# A minibinder against a Meiothermus NUDIX hydrolase

An arginine on one helix of the target, a NUDIX hydrolase from Meiothermus, meets a run of side chains from the first helix of a 69-residue minibinder. Its long stem offers a surface to pack against, and its charged tip offers a partner for polar groups.

Target sequence: MGYFEALRACWGPGPLLMVGAGVLLLDQENRVLLQQRTDSQDWATPGGACELGESLEQTARRELWEETGLEVGELRLFTLLSGPEYYYRYPNGHEVYYVSALFLGRYQGEPLRPQRSETQALAFFSLDTLPPLQGPVNRQALALLYQAWRRGAL

Starting binder sequence: SDEEDKEKYIFFYVKSVADELERAKKKGIKLIKPEKKQYMRVAKNAIKNTKSPETKKLARKMIKIVKEN

Modelled complex:
Amino acid sequence: MGYFEALRACWGPGPLLMVGAGVLLLDQENRVLLQQRTDSQDWATPGGACELGESLEQTARRELWEETGLEVGELRLFTLLSGPEYYYRYPNGHEVYYVSALFLGRYQGEPLRPQRSETQALAFFSLDTLPPLQGPVNRQALALLYQAWRRGAL
Amino acid sequence: SDEEDKEKYIFFYVKSVADELERAKKKGIKLIKPEKKQYMRVAKNAIKNTKSPETKKLARKMIKIVKEN
């Protein structure tokens, strides 16, 4: 049982700070890897909650591997999101305020596979035709990524 | 252009949140205080920052749904 799961079990469904990290993984065409979530049917970056003793980069790498089987080279901190606008109530009623680091990484063509029951599908999307996104962290992270792409900063 | 890209992304964001709110309405879900505050903030910020009548219309619909919840 992971740290956040154990904390939730003791705390109940009410609001918790969820410190986590995820990866904005881009292919050579600057399409971003997203996973479709079984609970909401909306799409999210690979990512999840920190475990005790992890750096945010370690969290991002671990979650990417657990959800997709990928190990990637360099990751660069892209943005850190926090504040009241990052409140989310999951379909099961659990409440969080996200504190989330998003890392930028590059996909080199390795095989992908969903490795967790919460993931229905994995796919790369063009940044100008994104699918419905799960929650405010994914919405803002992808908005910032789109803007960076349009500025030629990727 | 930068202005067109900005309006496209404001619309994308507002549409995504409005659809989420509409799904909650269809399921009869009672919104709690943090959700109401968040939806109202998104809608009011959109009305302030967009030139698009379509985006403003979505944002006003969101406000109505929150107030009627």
């Amino acid at each position: 049982m992971g740290y956040f799961e154990a904390l939730r079990a003791c705390w109940g469904p009410g609001p918790l700070l969820m410190v986590g990290a995820g990866v904005l993984l881009l292919d050579q065409e600057n399409r971003v890897l997203l996973q479709q979530r079984t609970d909401s049917q909306d799409w999210a970056t690979p990512g999840g909650a920190c475990e005790l003793g992890e750096s945010l980069e370690q969290t991002a790498r671990r979650e990417l591997w657990e959800e997709t089987g990928l190990e990637v080279g360099e990751l660069r901190l892209f943005t850190l999101l926090s504040g009241p606008e990052y409140y989310y109530r999951y379909p099961n009623g659990h409440e969080v305020y996200y504190v989330s680091a998003l890392f930028l990484g590059r996909y080199q063509g390795e095989p992908l596979r969903p490795q967790r029951s919460e993931t229905q599908a994995l796919a790369f999307f063009s940044l100008d035709t994104l699918p419905p996104l799960q929650g405010p962290v994914n919405r803002q992270a992808l908005a910032l990524l789109y803007q960076a792409w349009r500025r030629g900063a990727l | 252009s930068d202005e067109e890209d900005k309006e496209k992304y404001i619309f994308f964001y507002v549409k995504s949140v409005a659809d989420e709110l509409e799904r909650a309405k269809k399921k009869g879900i009672k919104l709690i205080k943090p959700e109401k505050k968040q939806y109202m903030r998104v809608a009011k910020n959109a009305i302030k920052n967009t030139k698009s009548p379509e985006t403003k219309k979505l944002a006003r619909k969101m406000i109505k749904i929150v107030k009627e919840n």

That arginine is the target's Arg139, and the binder's Tyr13, Ser16, Val17 and Glu20 gather around it. The start of the binder's first helix lies near the target's Tyr146 and Arg150, while its connecting loop and second helix face the strand carrying the target's Tyr87 and Arg89.

Every structure and outcome here comes from computation, not from an assay. Each mutant is built on the best design so far and compared with it.

## The two binder helices

For the binder carrying K8R/D19F/P34I, predicted association with the target is strongly favored over the starting design. In the first helix, Arg8 keeps the lysine's hydrogen bond to the backbone of target Asp128 and adds packing against that residue and Tyr146. Asp19 had no lasting contact, whereas Phe19 rests on target Gln41, Asp42 and Pro132. In the second helix, Ile34 touches target Tyr87, as the proline did.

Nearby, binder Ser16 gains packing on target Pro132 and Leu133 and a hydrogen bond to the Leu133 backbone. Binder Gln38 loses its hydrogen bond to the target's Tyr87 backbone, and binder Arg41 its salt bridge to target Glu85. The added packing plausibly outweighs these losses, though no single substitution can be credited. All three carry forward.

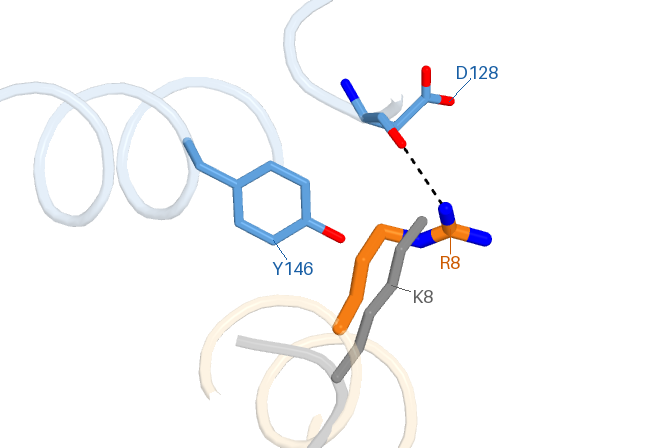
K8R beside target Asp128 and Tyr146, with the old side chain in gray, the new one in orange and target residues in blue. Dashes in these pictures mark polar contacts in a single prediction; a bond that most other predictions lack is treated as absent in the text.

Swapping in Y9N/I32K/E35Q is predicted to leave a much weaker binder, with no reliable placement on the target. Binder Tyr9 had rested on target Ala143, while binder Ile32 and Glu35 lay against target Arg89, the glutamate forming a salt bridge. Neutralizing that acid and putting a lysine near the arginine may both hurt, but their effects are not separated.

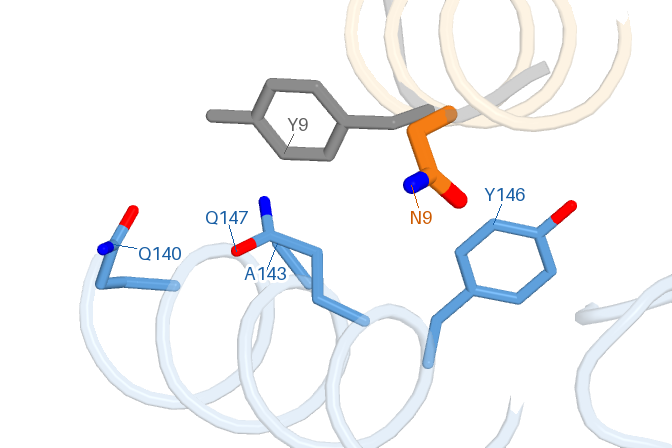
Y9N laid onto the earlier pose, near target Gln140, Ala143, Tyr146 and Gln147.

For modelled binding, Y9L/Y13M/E35L is highly detrimental. The binder gives up its contacts from these positions to target Ala143, Arg139 and Arg89 and docks differently. Leu9 now meets target Leu56, Leu77 and Phe103; Met13 meets target Val19, Cys50 and Leu56; and Leu35 meets target Tyr3, Ala6 and Leu7. The greasier face may suit another patch, but the new contacts do not make up for the old.

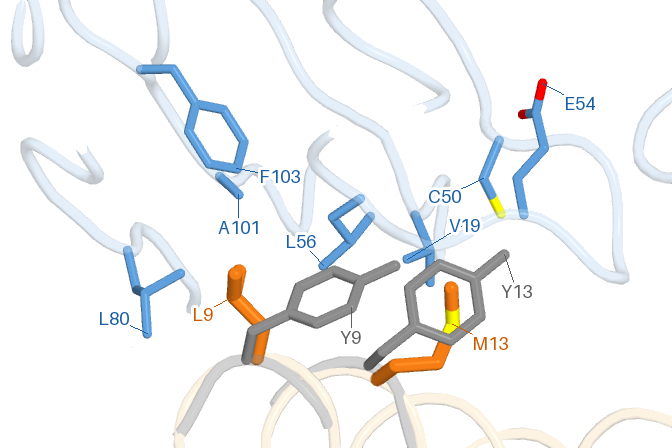
Y9L and Y13M, with the old binder laid onto the new pose, near target Val19, Cys50, Leu56 and Phe103.

## Around the target's Arg89

It seems that V17M/I32K/E35F, placed in the best design so far, is very unfavorable to predicted binding. The complex takes no dependable shape. This mutant alters the valine that packed on target Arg139 and again removes the acid and adds a positive charge beside target Arg89, so the damage could arise at either site.

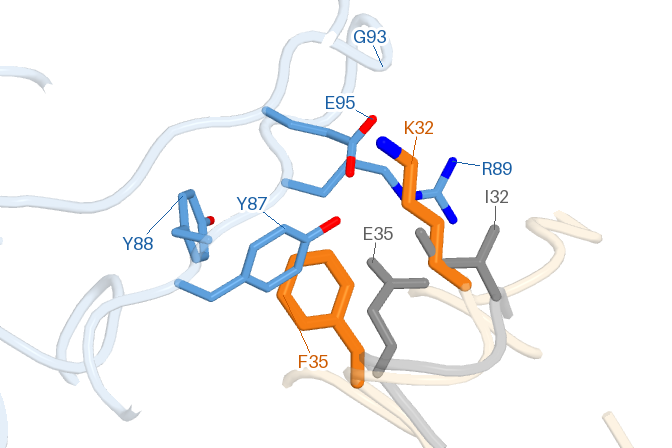
E35F and I32K laid onto the earlier pose, near target Tyr87, Arg89 and Glu95.

Predicted affinity after E35R is sharply reduced, and the binder's position becomes uncertain. Here the loss of the binder's Glu35 is isolated: a salt bridge to target Arg89 gives way to a likely repulsion. Together with the mutants carrying glutamine, leucine or phenylalanine here, this suggests that the position needs its negative charge.

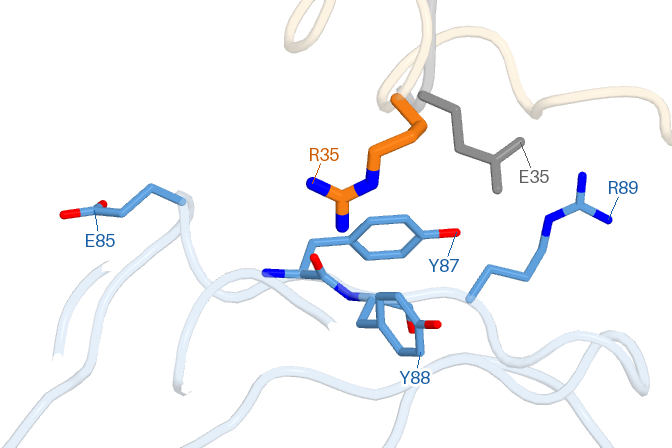
E35R laid onto the earlier pose, near target Glu85, Tyr87, Tyr88 and Arg89.

## Beside the target's Arg150

With D5Q, computed association is heavily disfavored relative to the best design so far. Near the start of the binder's first helix, Asp5 both packs against target Arg150 and forms a salt bridge with it. Gln5 keeps only the packing. A like-charge approach between binder Glu20 and target Asp42 also disappears, which should help if anything, so the missing salt bridge is the likelier cause.

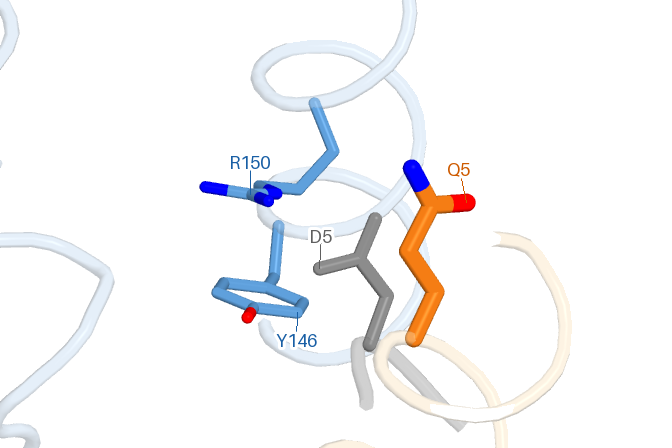
D5Q beside target Tyr146 and Arg150.

Swapping in D5W is expected to give a weaker binder. Trp5 also lacks the salt bridge, but its broad ring lies against target Tyr146 as well as Arg150. That extra surface may explain why it costs less than glutamine, while still falling short of the aspartate.

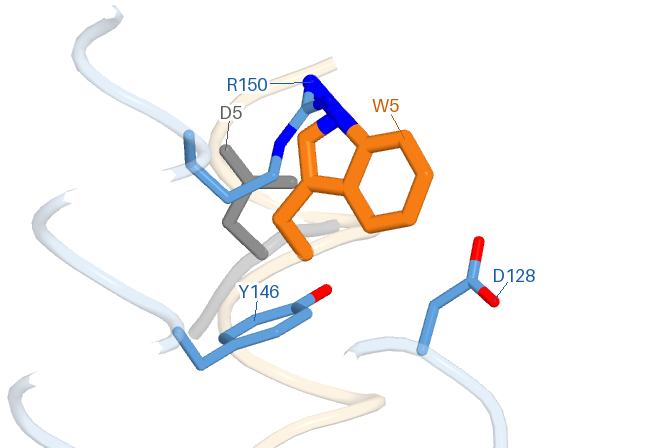
D5W near target Asp128, Tyr146 and Arg150.

## The connecting loop and the middle of the first helix

For predicted binding, I32F is about neutral. From the binder's loop, Phe32 maintains the isoleucine's packing on target Arg89 and extends to target Glu95. The position appears to have room for a larger hydrophobic group without rewarding it, and Ile32 stays.

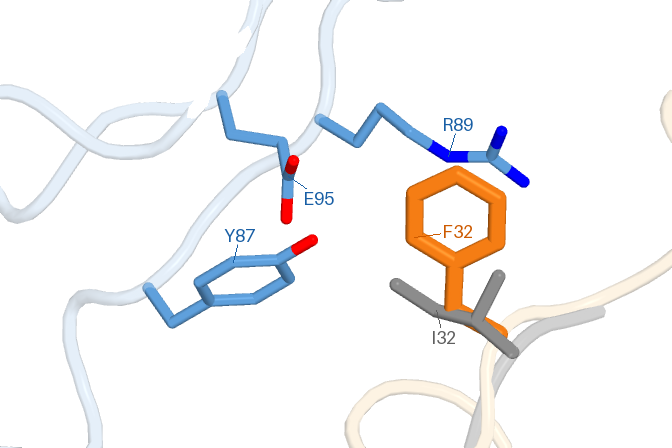
I32F near target Tyr87, Arg89 and Glu95.

In the models, F12Y/E20M/Q38E seems very unfavorable to binding, leaving no trustworthy arrangement of the two proteins. Binder Phe12 had packed on target Asp128 and Thr129, and binder Gln38 on target Tyr87. Binder Glu20 had formed a salt bridge with target Arg139, despite lying close to target Asp42. Methionine removes both the attraction and the repulsion, but its share of the loss is unknown.

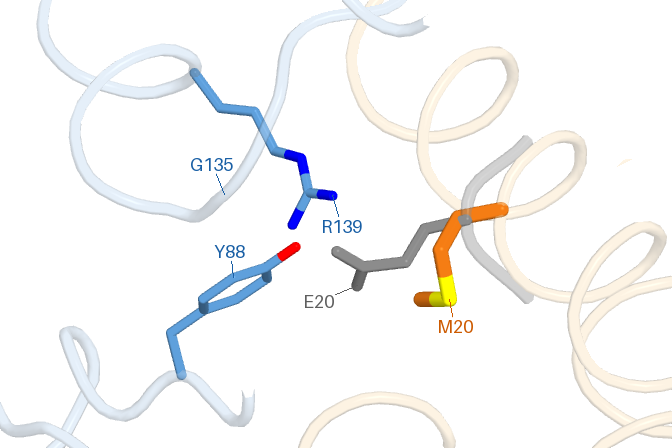
E20M laid onto the earlier pose, near target Tyr88, Gly135 and Arg139.

Computed affinity after F12Y/Y13M/S16A is greatly reduced, again without a reliable docking. Besides altering Phe12, this mutant removes the binder's Tyr13 ring from target Arg139. It also takes the hydroxyl from binder Ser16, which had nestled among target Pro132, Leu133 and Arg139 and hydrogen bonded to the Leu133 backbone. Any of these changes could contribute.

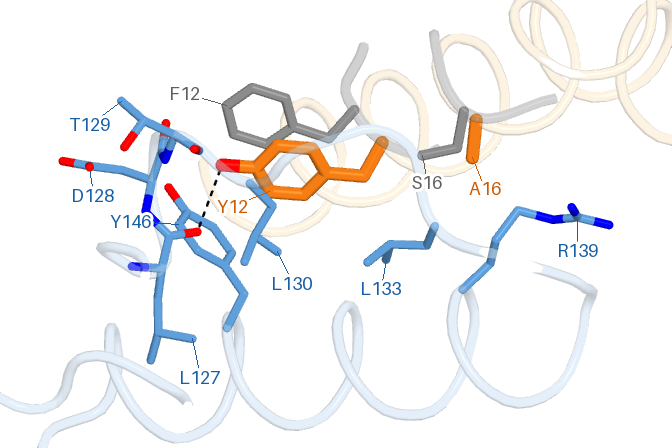
F12Y and S16A near target Asp128, Leu130, Leu133, Arg139 and Tyr146.

For the binder carrying I32T, predicted association is strongly disfavored, and its placement is doubtful. Threonine is branched like isoleucine but shorter and polar. Since phenylalanine is tolerated, the likely requirement is enough nonpolar surface to cover the stem of target Arg89.

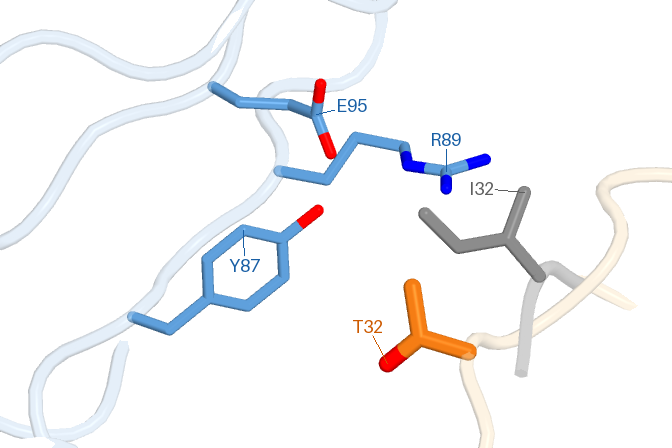
I32T near target Tyr87, Arg89 and Glu95.

Swapping in K15R is predicted to make a stronger binder. The binder's Lys15 had no persistent partner, whereas Arg15 hydrogen bonds to the backbone of target Leu130 and packs on Pro132. Both side chains are positive, so the gain probably comes from the reach and flat, hydrogen-bonding tip of arginine. K15R carries forward.

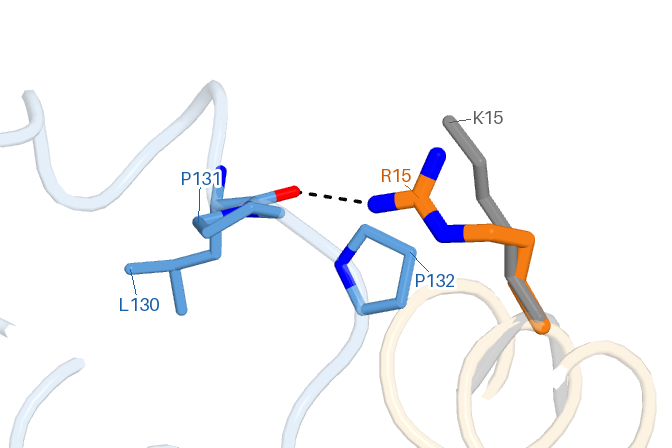
K15R beside target Leu130, Pro131 and Pro132.

For modelled binding, I32T in the design that now carries Arg15 is severely detrimental. Once more the isoleucine that lay on target Arg89 is gone and no clear complex emerges. The new contacts on the binder's first helix apparently cannot compensate for weakening its loop.

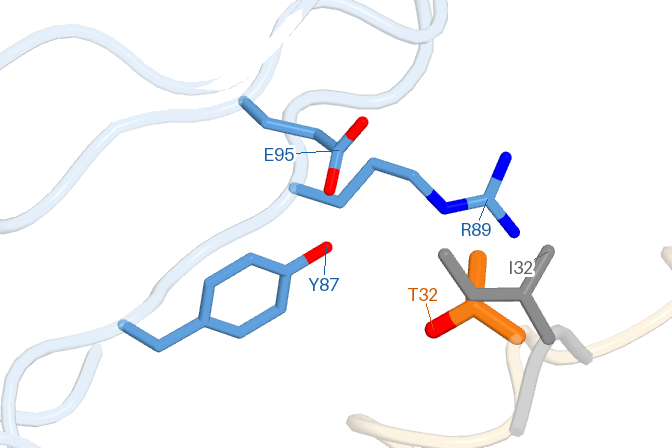
I32T laid onto the earlier pose, near target Tyr87, Arg89 and Glu95.

## From the target's Leu130 to its Tyr146

It seems that S16R is highly unfavorable to predicted binding, with the binder finding no convincing position. Its Ser16 fits closely among target Pro132, Leu133 and Arg139. Arginine probably crowds this space, disrupts the hydrogen bond to the Leu133 backbone and brings a like charge to Arg139.

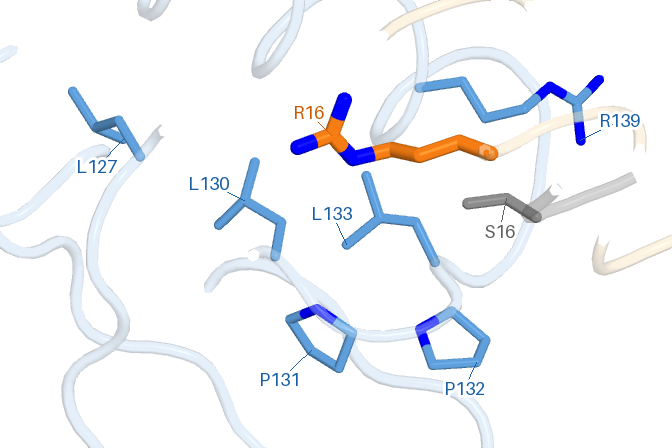
S16R laid onto the earlier pose, near target Leu130, Pro132, Leu133 and Arg139.

Predicted affinity after Y9I is improved. The binder's Tyr9 had touched target Ala143, Tyr146 and Gln147. Ile9 keeps Tyr146 and Gln147, and binder Asp5 now packs on Tyr146 too. The smaller side chain may let the helices settle together, although the contacts explain the gain only partly. Asparagine and leucine appeared here only alongside other substitutions, including loss of binder Glu35, so their own effects are unknown. Y9I carries forward.

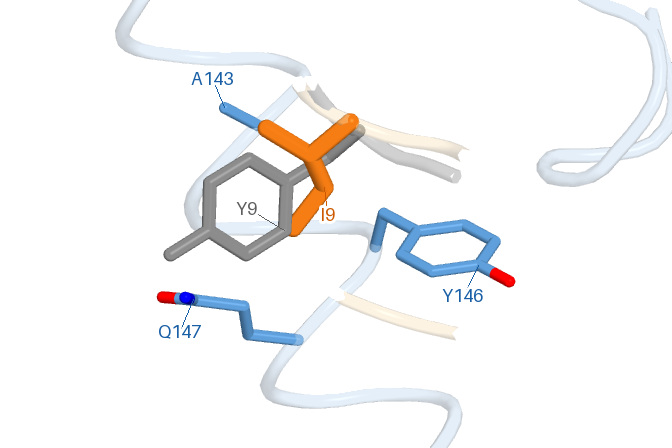
Y9I beside target Ala143, Tyr146 and Gln147.

With F12Y alone, computed association is strongly disfavored relative to the best design so far. In that design, binder Phe12 packs on target Leu130 and Tyr146. Tyr12 loses this packing, instead touching target Asp128 and hydrogen bonding to the backbones of Asp128 and Thr129. These polar contacts seem a poor trade for a hydrophobic fit, and the hydroxyl may also have hurt both earlier mutants containing it.

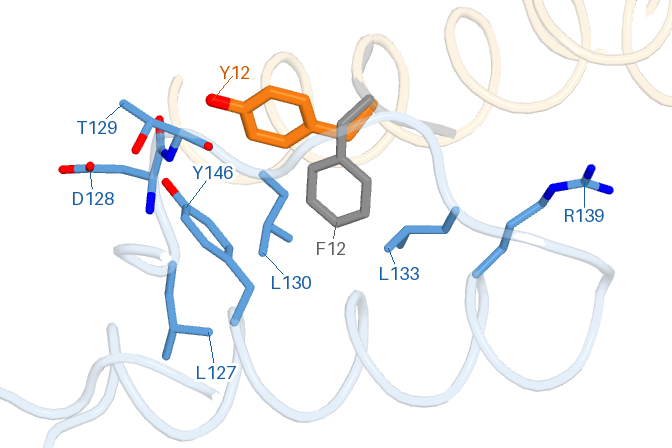
F12Y near target Asp128, Thr129, Leu130 and Tyr146.

## What the target wants from a binder

The best design overall carries K8R/Y9I/K15R/D19F/P34I. It has a confidently modelled interface and is predicted to bind far better than the starting design.

Final binder sequence: SDEEDKERIIFFYVRSVAFELERAKKKGIKLIKIEKKQYMRVAKNAIKNTKSPETKKLARKMIKIVKEN

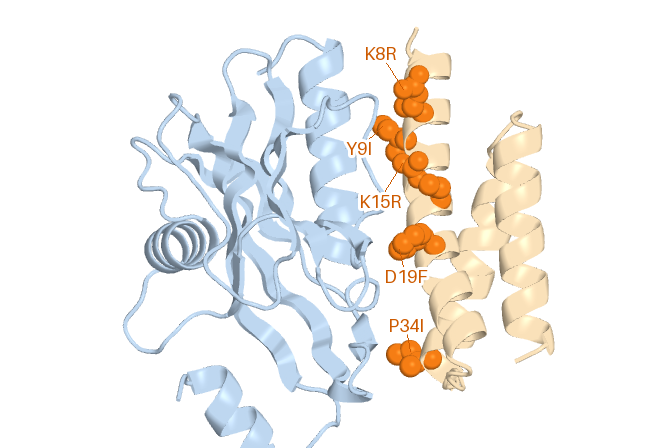
The whole final complex, with the target pale blue, the binder pale orange and side chains that differ from the start as orange spheres.

The predictions favor acids facing the target's arginines: binder Asp5 at Arg150 and binder Glu35 at Arg89. Binder Glu20 pairs similarly with target Arg139, which binder Tyr13 and Val17 pack against, although none of these three was changed alone.

They also favor nonpolar side chains of suitable shape on the binder: isoleucine at 9 against target Tyr146 and Gln147, phenylalanine at 12 against target Leu130 and Tyr146, and isoleucine or phenylalanine at 32 over target Arg89. Along the target loop from Asp128 to Leu133, the preferred design reaches the backbone with a small Ser16 and with arginines at 8 and 15. Its Arg8, Phe19 and Ile34 are supported only as a group.

The changes to avoid, by these predictions, are removing the negative charge at binder position 5 or 35, adding a hydroxyl to the ring at 12, placing a large positive side chain at 16, and putting a small polar one at 32.